# Antibody Fv design against a CBS domain protein

The target is a CBS domain-containing protein from Acidimicrobiia.

Target sequence: MDDLDDLLPEEEDTPGALTGPGATAISTVVAGEVQRTTPDATLYEVAALLTAEGIGALVVDDGGDGEDEAIAVVTERDIIRALAELSDPGDTKVHSVASTDLVWCDAESTVAEVAEMMSERFLRHVLVEDDGELIGIVSARDLLGVYAAAEDLAD

Starting Fv, numbered sequentially along each chain: VH: EVQLVESGGGVVQPGGSLRLSCAASGFTLSSSYMHWVRQAPGKGLEWVSVINTKGSIKYYADSVKGRFSISRDDSKNSLYLQMNSLRTEDTALYYCAKDERLRFPRTKGGQKVMVVWGQGTTVTVSS VL: QSVLTQPPSASGTPGQRVTISCSGSSSNIGNSIVNWYQQLPGTAPKLLIYSNDNRPSGVPDRFSGSKSGTSASLAISGLQSEDEADYYCAARDIYDKRVFGGGTKLTVL

Predicted structure:
């Protein structure tokens, strides 16, 4: 008996879903310019940019030559944590709170694959690279939005 | 071959200073995040510091913050740890370590992890 | 005191399965990935497991890692005498600090 179903791993019910919202390439979820900040920016400036752009995370890079790869990520949660510890957001610099524990995925990864990566590793954000070049940052919220939009269309 | 060789360790009195060096070969230092990690005699590993590729971000363990400074000189392909106001608890074997980009087996993603380590240089702080 | 707690020692006989625990908190293991390092006597640490459960090239498949909640575990099946070493878990803590467990000395009887 040589049934392919008997040979498939159990951990992924459907590898990268062949159709539906989970099969969407992650590159189509990341859009526009990558929103960036610098290591010397204050948390107040980060909060202002996150609010203005309606997003939860920024890529932190040196800003020198403009072609630098992401060096860290700073999030809404980092700001909340700093506030809970009574840090002044006007004086606290991004470089003191940002995460350098970066996880990336390739641009052709599917939404389902990235969602599984986030779940298995307890990540809320993943960098998206195309051939080694940063093209975006995606959040668990962004992925949830993809599934929510597909549900509306199915109705 | 990627190699890291630490030097500059020695014996110093409390309150003294030392500068550790880590010479890199087989790769360009500025292309990697670099770390210092120490191990007191008979004790476990303790992370000390990290520097990013441009030197614009530097993090330190609370135990050394304000006393130690990580830096690099790209022209010499070398990493440094300036250690000031040394204390007896700073006595340890000091390693430098290099991040590598490692891919996940079944997905098109990955992460950076400390993979390449030097052999260490010994610092002894005693009266 | 290490932020991550490991048993100070573990032991087994050849062929047995041994597990080494690593306990943390929501500020580190619960909110970051876990790596494991092996340190043979008199040598530098070597990466054994990365990203909770992945083996780098050259690490035998009898080594496996897992993570659940605020804890992680390293399992060694088919224990061999060359597995006698110190084992460290590693994670990120708040403000991007890196932390190691206190280490577990594994003795192969």
């Amino acid at each position: 008996m040589d049934d392919l179903d008997d040979l498939l791993p159990e951990e992924e019910d459907t590898p990268g879903a062949l159709t539906g919202p989970g099969a969407t390439a992650i590159s189509t979820v990341v859009a526009g310019e990558v929103q960036r900040t610098t290591p010397d920016a204050t948390l107040y400036e980060v909060a202002a940019l996150l609010t203005a752009e309606g997003i939860g995370a920024l890529v932190v890079d040196d800003g020198g030559d403009g072609e630098d790869e992401a060096i860290a990520v700073v999030t809404e949660r980092d700001i909340i944590r700093a506030l809970a510890e009574l840090s002044d957001p006007g004086d606290t610099k991004v470089h003191s709170v940002a995460s350098t524990d970066l996880v990336w995925c390739d641009a052709e990864s599917t939404v389902a694959e990235v969602a599984e990566m986030m779940s298995e590793r307890f990540l809320r954000h993943v960098l998206v690279e195309d051939d080694g070049e940063l093209i975006g940052i995606v959040s668990a919220r962004d992925l949830l939005g993809v599934y929510a939009a597909a549900e509306d269309l199915a109705d | 071959e990627v190699q890291l060789v630490e030097s500059g360790g020695g014996v110093v009195q409390p309150g003294g200073s030392l500068r550790l060096s880590c010479a890199a070969s087989g790769f360009t230092l500025s292309s990697s995040y670099m770390h210092w990690v120490r191990q007191a005699p008979g004790k476990g590993l303790e992370w000390v510091s990290v520097i990013n590729t441009k030197g614009s971000i530097k993090y330190y363990a609370d135990s050394v913050k304000g006393r130690f400074s990580i830096s690099r000189d790209d022209s010499k392909n070398s990493l440094y740890l300036q250690m000031n106001s040394l204390r007896t608890e700073d006595t340890a074997l000091y390693y430098c370590a290099k991040d590598e980009r490692l891919r996940f087996p079944r997905t098109k993603g990955g992460q950076k992890v400390m993979v390449v380590w030097g052999q260490g240089t010994t610092v002894t702080v005693s009266s | 005191q290490s932020v991550l707690t490991q048993p100070p020692s573990a032991s087994g006989t050849p062929g047995q399965r041994v597990t080494i625990s690593c306990s943390g908190s929501s500020s580190n293991i619960g909110n970051s990935i876990v790596n494991w390092y092996q340190q043979l006597p008199g040598t530098a640490p070597k990466l054994l497991i990365y990203s909770n459960d992945n083996r780098p090239s050259g690490v035998p498949d009898r080594f496996s890692g897992s993570k659940s909640g605020t804890s992680a575990s390293l399992a060694i099946s088919g224990l061999q005498s060359e597995d006698e070493a110190d084992y460290y878990c590693a994670a990120r803590d708040i403000y991007d600090k890196r932390v190691f467990g206190g280490g577990t000395k594994l003795t192969v009887l």

All structures and effects described here come from a structural model and have not been verified by measurement.

## CDR-H1 and CDR-L1

The first design combines heavy p.Tyr33Ile / light p.Ile33Lys, and predicted affinity falls sharply against the reference, the best design so far and initially the starting Fv. Heavy Tyr33 hydrogen-bonds to the backbone of target Ile71 and packs against target Ile71 and Thr100, while light Ile33 rests on target Arg121. Isoleucine cannot supply the tyrosine's hydrogen bond, and lysine would bring a positive charge near an arginine. Either could be responsible, and the mutant has no reliable pose to inspect.

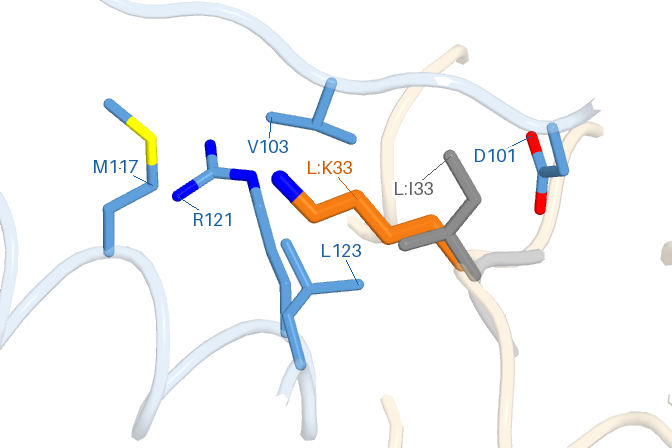
Light p.Ile33Lys near target Met117, Arg121 and Leu123, with the old side chain gray, the new one orange and target residues blue. Throughout, dashed lines are the polar contacts of just the one model drawn; some don't hold up in repeat predictions, and the text doesn't count them.

## CDR-H3 and target Trp104

Heavy p.Arg106Pro / p.Gly110Thr is predicted to weaken binding greatly. Heavy Arg106 has no lasting target contact, but heavy Gly110 forms a backbone-to-backbone hydrogen bond with target Trp104, a strand residue. Proline and threonine both restrict backbone shape, so either may distort the loop. The model cannot place this mutant with confidence.

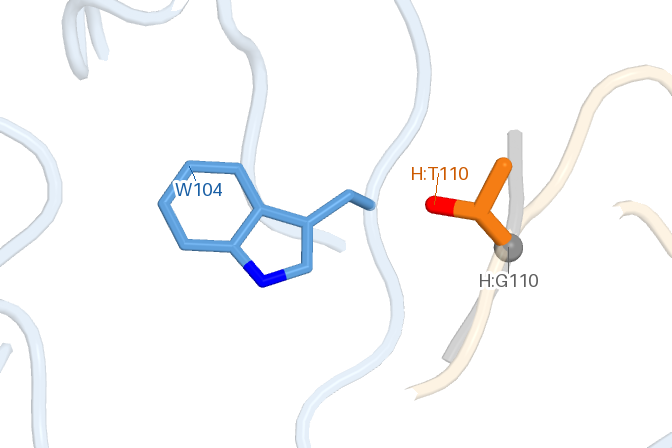
Heavy p.Gly110Thr beside target Trp104.

With heavy p.Leu102Tyr / p.Gly109Leu, the Fv is much less likely to bind, by the model. Both original residues only graze target Trp104, and heavy Gly109 also brushes target Cys105 and Met117. No dependable pose emerges. Both replacements are larger, so crowding at one or both sites is plausible.

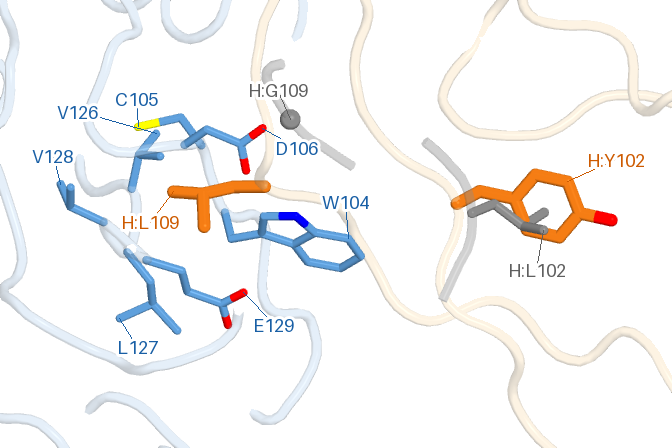
Heavy p.Leu102Tyr / p.Gly109Leu with target Trp104, Cys105, Asp106 and Glu129.

Heavy p.Arg101Trp is far inferior by the score. In the reference, heavy Arg101 lies against target Trp104 and forms salt bridges with target Glu69 and Glu129. Tryptophan offers a flat packing surface but cannot pair with acids as arginine does, which may explain why the model finds no convincing complex.

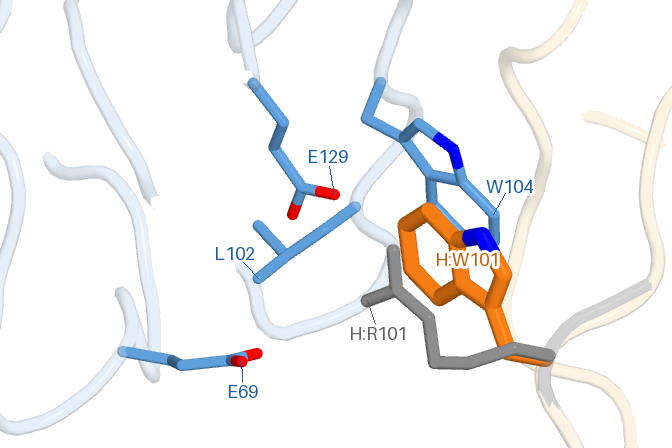
Heavy p.Arg101Trp among target Glu69, Trp104 and Glu129.

Next comes heavy p.Gln111Tyr, and predicted affinity rises. The glutamine only skims target Asp101 through Trp104, whereas tyrosine hydrogen-bonds to target Asp101 and packs against both it and target Val103. A ring tipped with a hydroxyl seems to suit this pairing of a hydrophobic residue and an acid. Elsewhere, light Asn52 gains a hydrogen bond to the backbone of target Glu120, although like charges also draw close: light Asp53 to target Glu120, and light Arg92 to target Arg81. This design becomes the reference, and heavy Tyr111 is carried forward.

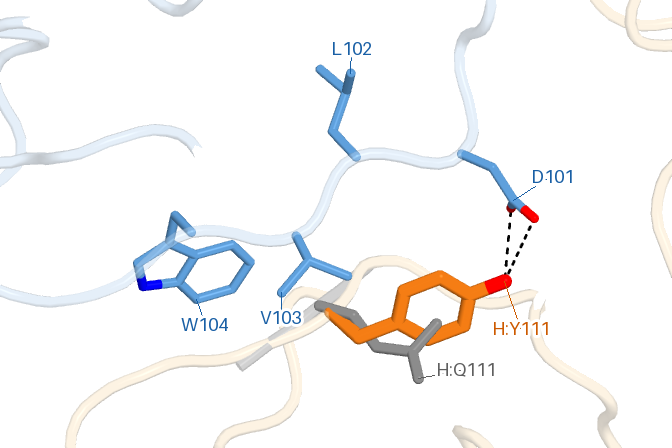
Heavy p.Gln111Tyr alongside target Asp101, Leu102, Val103 and Trp104.

## Heavy and light contacts around target Thr100 and Asp101

Heavy p.Tyr33Lys / p.Tyr111Leu makes predicted affinity fall steeply. Heavy Lys33 forms a salt bridge with target Glu69, replacing the tyrosine's contacts with target Ile71 and Thr100. Heavy Leu111 gives up target Asp101 and Val103 and only brushes target Leu102 and Trp104. The pose shifts, with heavy Ser56 leaving target Pro39 and heavy Tyr59 losing target Ser96 and Ala98. The new salt bridge apparently cannot repay these losses, though the share due to each mutation is unknown.

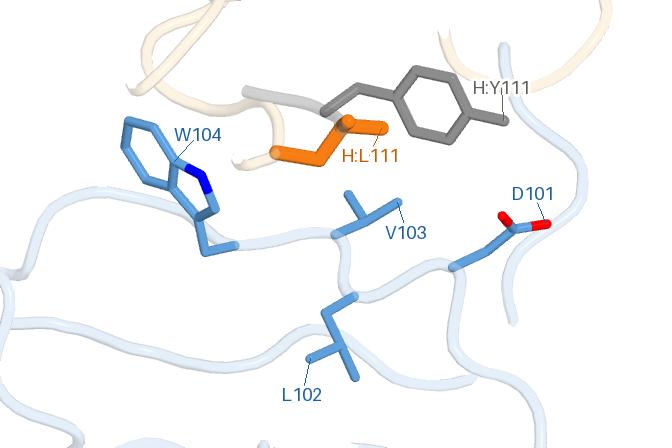
Heavy p.Tyr111Leu next to target Asp101, Leu102, Val103 and Trp104.

The design with heavy p.Arg101Tyr / light p.Ser32Gly is also far inferior by the score. Heavy Tyr101 still packs on target Trp104 and adds a hydrogen bond to its backbone, but the arginine's salt bridge to target Glu129 is gone. Light position 32 remains marginal near target Asp101. The Fv moves, gaining contacts with target Asp101, Glu113 and Glu116, while heavy Tyr33, Lys54 and Ser56 lose their packing on target Thr100, Asp62 and Pro39, respectively. Given the earlier tryptophan result, losing the arginine is the likelier cause, but the glycine may contribute.

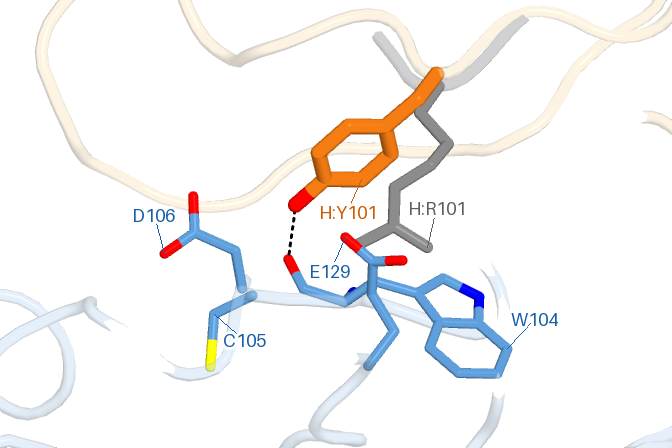
Heavy p.Arg101Tyr with target Trp104, Cys105, Asp106 and Glu129.

Heavy p.Gly109Ser / light p.Asp96Leu is predicted to weaken binding markedly. Light Asp96 packs against target Ser99 and Thr100 and hydrogen-bonds to both the side chain and backbone of that threonine, bonds a leucine side chain cannot make. Serine also adds bulk where heavy Gly109 skims target Trp104, Cys105 and Met117. The mutant's placement is too uncertain to separate these effects.

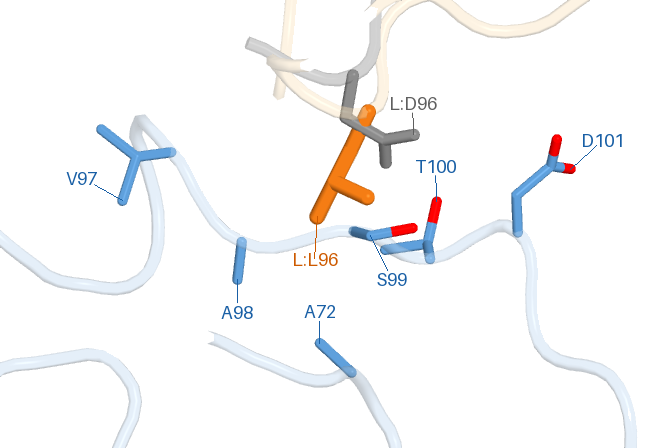
Light p.Asp96Leu by target Ala98, Ser99, Thr100 and Asp101.

## Charged and polar contacts

For light p.Asn31Ser / p.Asn54Arg, the model makes binding much less likely. In the reference, light Asn31 lightly touches target Arg77, Arg81 and Arg124, and light Asn54 just reaches target Arg121. The mutant has no trustworthy pose. An added arginine might be repelled by this basic surface, but such faint contacts explain little.

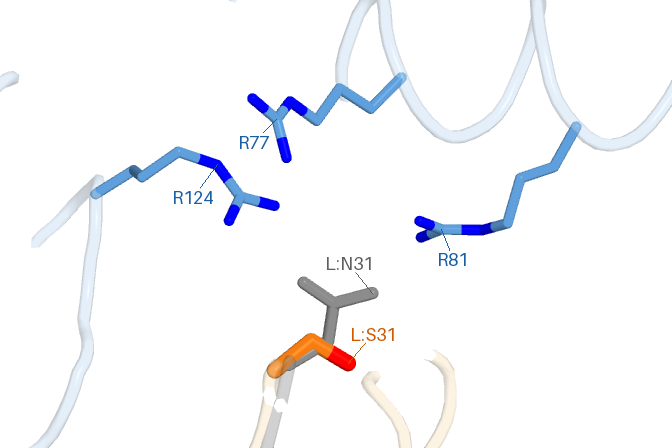
Light p.Asn31Ser near target Arg77, Arg81 and Arg124.

Predicted affinity drops sharply with heavy p.Arg101Lys. Lysine keeps the positive charge that pairs with target Glu129, yet no reliable complex results. Charge alone therefore seems insufficient. Arginine's longer reach and flat guanidinium group probably let it bridge to target Glu129 while lying against target Trp104.

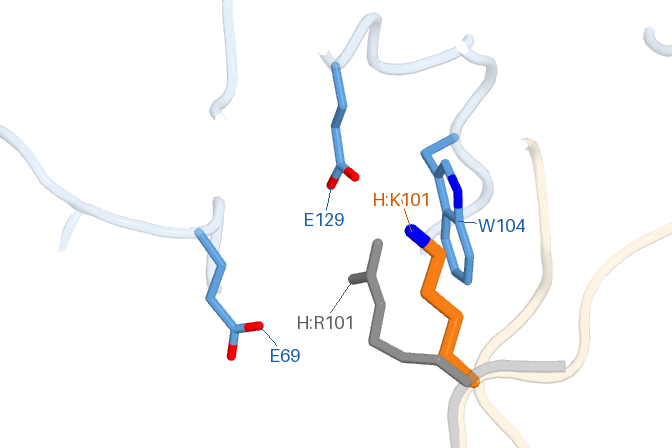
Heavy p.Arg101Lys amid target Glu69, Trp104 and Glu129.

Light p.Arg98Thr is predicted to weaken binding severely. Light Arg98 hydrogen-bonds to target Thr100, and the model cannot settle on a pose without it. Threonine can also form hydrogen bonds, but it is probably too short to make this one.

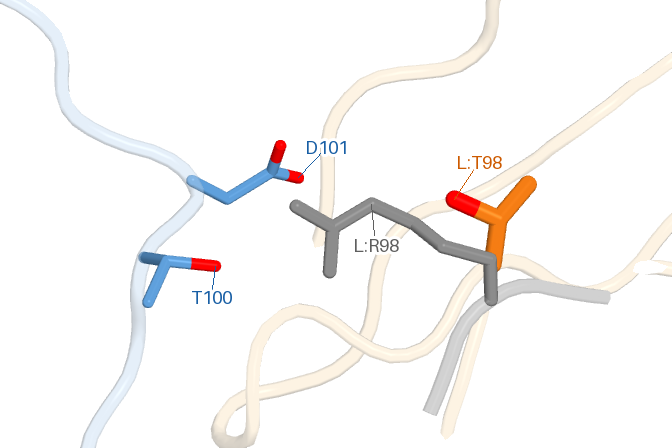
Light p.Arg98Thr beside target Thr100 and Asp101.

## CDR-L3 and target Glu85

Light p.Tyr95Phe is inferior by the score, though less drastically. The tyrosine packs against target Glu85 and Val97, whereas phenylalanine keeps no steady contact. Light Arg92 also loses a hydrogen bond to target Ser99, and the two like-charge approaches disappear without rescuing the design. Only a hydroxyl has been removed, so that group probably helps seat the ring. It hydrogen-bonds to target Glu85 in the starting design, although that bond is not evident in the current reference.

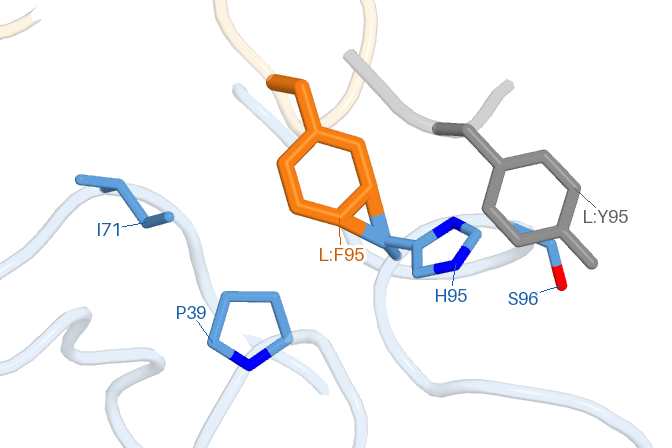
Light p.Tyr95Phe, shown with target Pro39, Ile71, His95 and Ser96.

## CDR-H2, CDR-L1 and CDR-H3

Heavy p.Thr53Gly / light p.Ile33Leu is predicted to strengthen binding. Heavy Thr53 only grazes target Glu69 and Ile71, and glycine makes no steady contact. However, neighbouring heavy Asn52 and Lys54 gain hydrogen bonds to target Asp62, the latter to its backbone, perhaps because glycine lets the loop adjust. Light Leu33 packs against target Arg121, where the reference's isoleucine rests on target Leu123. The backbone of light Ile94 gains a hydrogen bond to target Arg81. Both like-charge approaches vanish, as does the bond from light Asn52 to target Glu120. Neither mutation can be credited alone, and both are carried forward in the new reference.

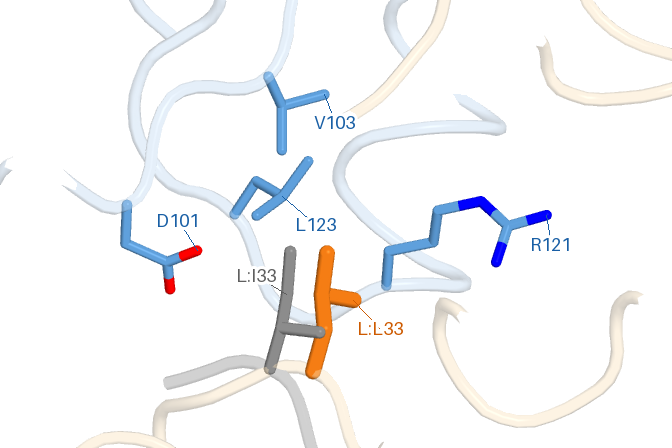
Light p.Ile33Leu among target Asp101, Val103, Arg121 and Leu123.

On this background, heavy p.Arg101Lys again leaves the Fv far less likely to bind, by the model. The arginine still packs against target Trp104 and pairs with target Glu129, while the lysine mutant cannot be placed reliably. The repeat supports a need for arginine's shape as well as its charge.

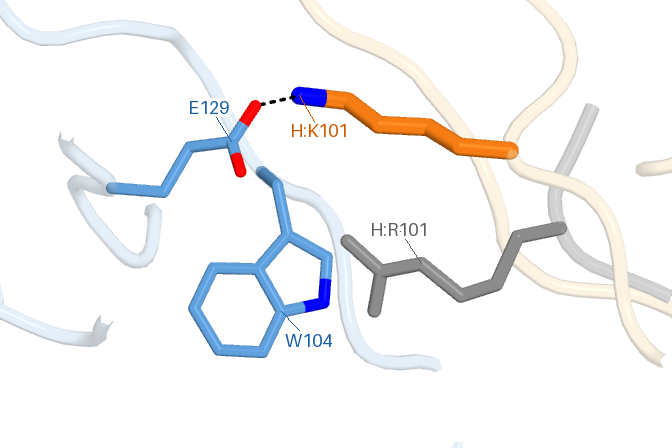
Heavy p.Arg101Lys with target Trp104 and Glu129.

## What the target wants from a binder

The best design carries heavy p.Thr53Gly / p.Gln111Tyr and light p.Ile33Leu. It is far superior to the starting Fv by the score, and its predicted interface is moderately confident.

Final sequence: VH: EVQLVESGGGVVQPGGSLRLSCAASGFTLSSSYMHWVRQAPGKGLEWVSVINGKGSIKYYADSVKGRFSISRDDSKNSLYLQMNSLRTEDTALYYCAKDERLRFPRTKGGYKVMVVWGQGTTVTVSS VL: QSVLTQPPSASGTPGQRVTISCSGSSSNIGNSLVNWYQQLPGTAPKLLIYSNDNRPSGVPDRFSGSKSGTSASLAISGLQSEDEADYYCAARDIYDKRVFGGGTKLTVL

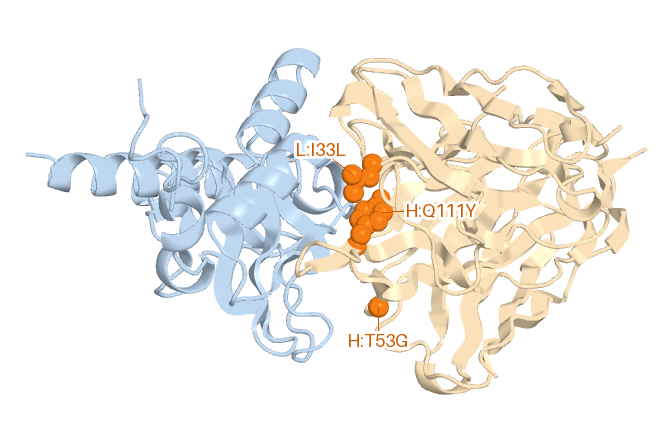
The final complex, with the target pale blue, the binder pale orange and side chains that differ from the start as orange spheres.

The clearest preferences come from single mutations. The predictions favor arginine at heavy 101 against target Trp104 and Glu129, and tyrosine at heavy 111 against target Asp101 and Val103. They also favor a long hydrogen-bond donor, arginine, at light 98 for target Thr100, and a hydroxyl-bearing ring at light 95 for target Glu85.

With less certainty, paired mutations support heavy Tyr33 at target Ile71, light Asp96 at target Thr100, and glycines at heavy 109 and 110 beside target Trp104. Heavy Gly53 and hydrophobic light Leu33 are favored together, alongside CDR-H2 hydrogen bonds to target Asp62 and packing on target Arg121. Heavy Tyr59, near target His95 to Ala98, and heavy Phe104, on target Val103, Met117 and Arg121, also carry the modelled interface but are untested.

The predictions argue against lysine or aromatics at heavy 101, shortening light Arg98, and removing the hydroxyl of light Tyr95. More tentatively, they disfavor crowding or stiffening CDR-H3 and adding positive charge near target Arg121.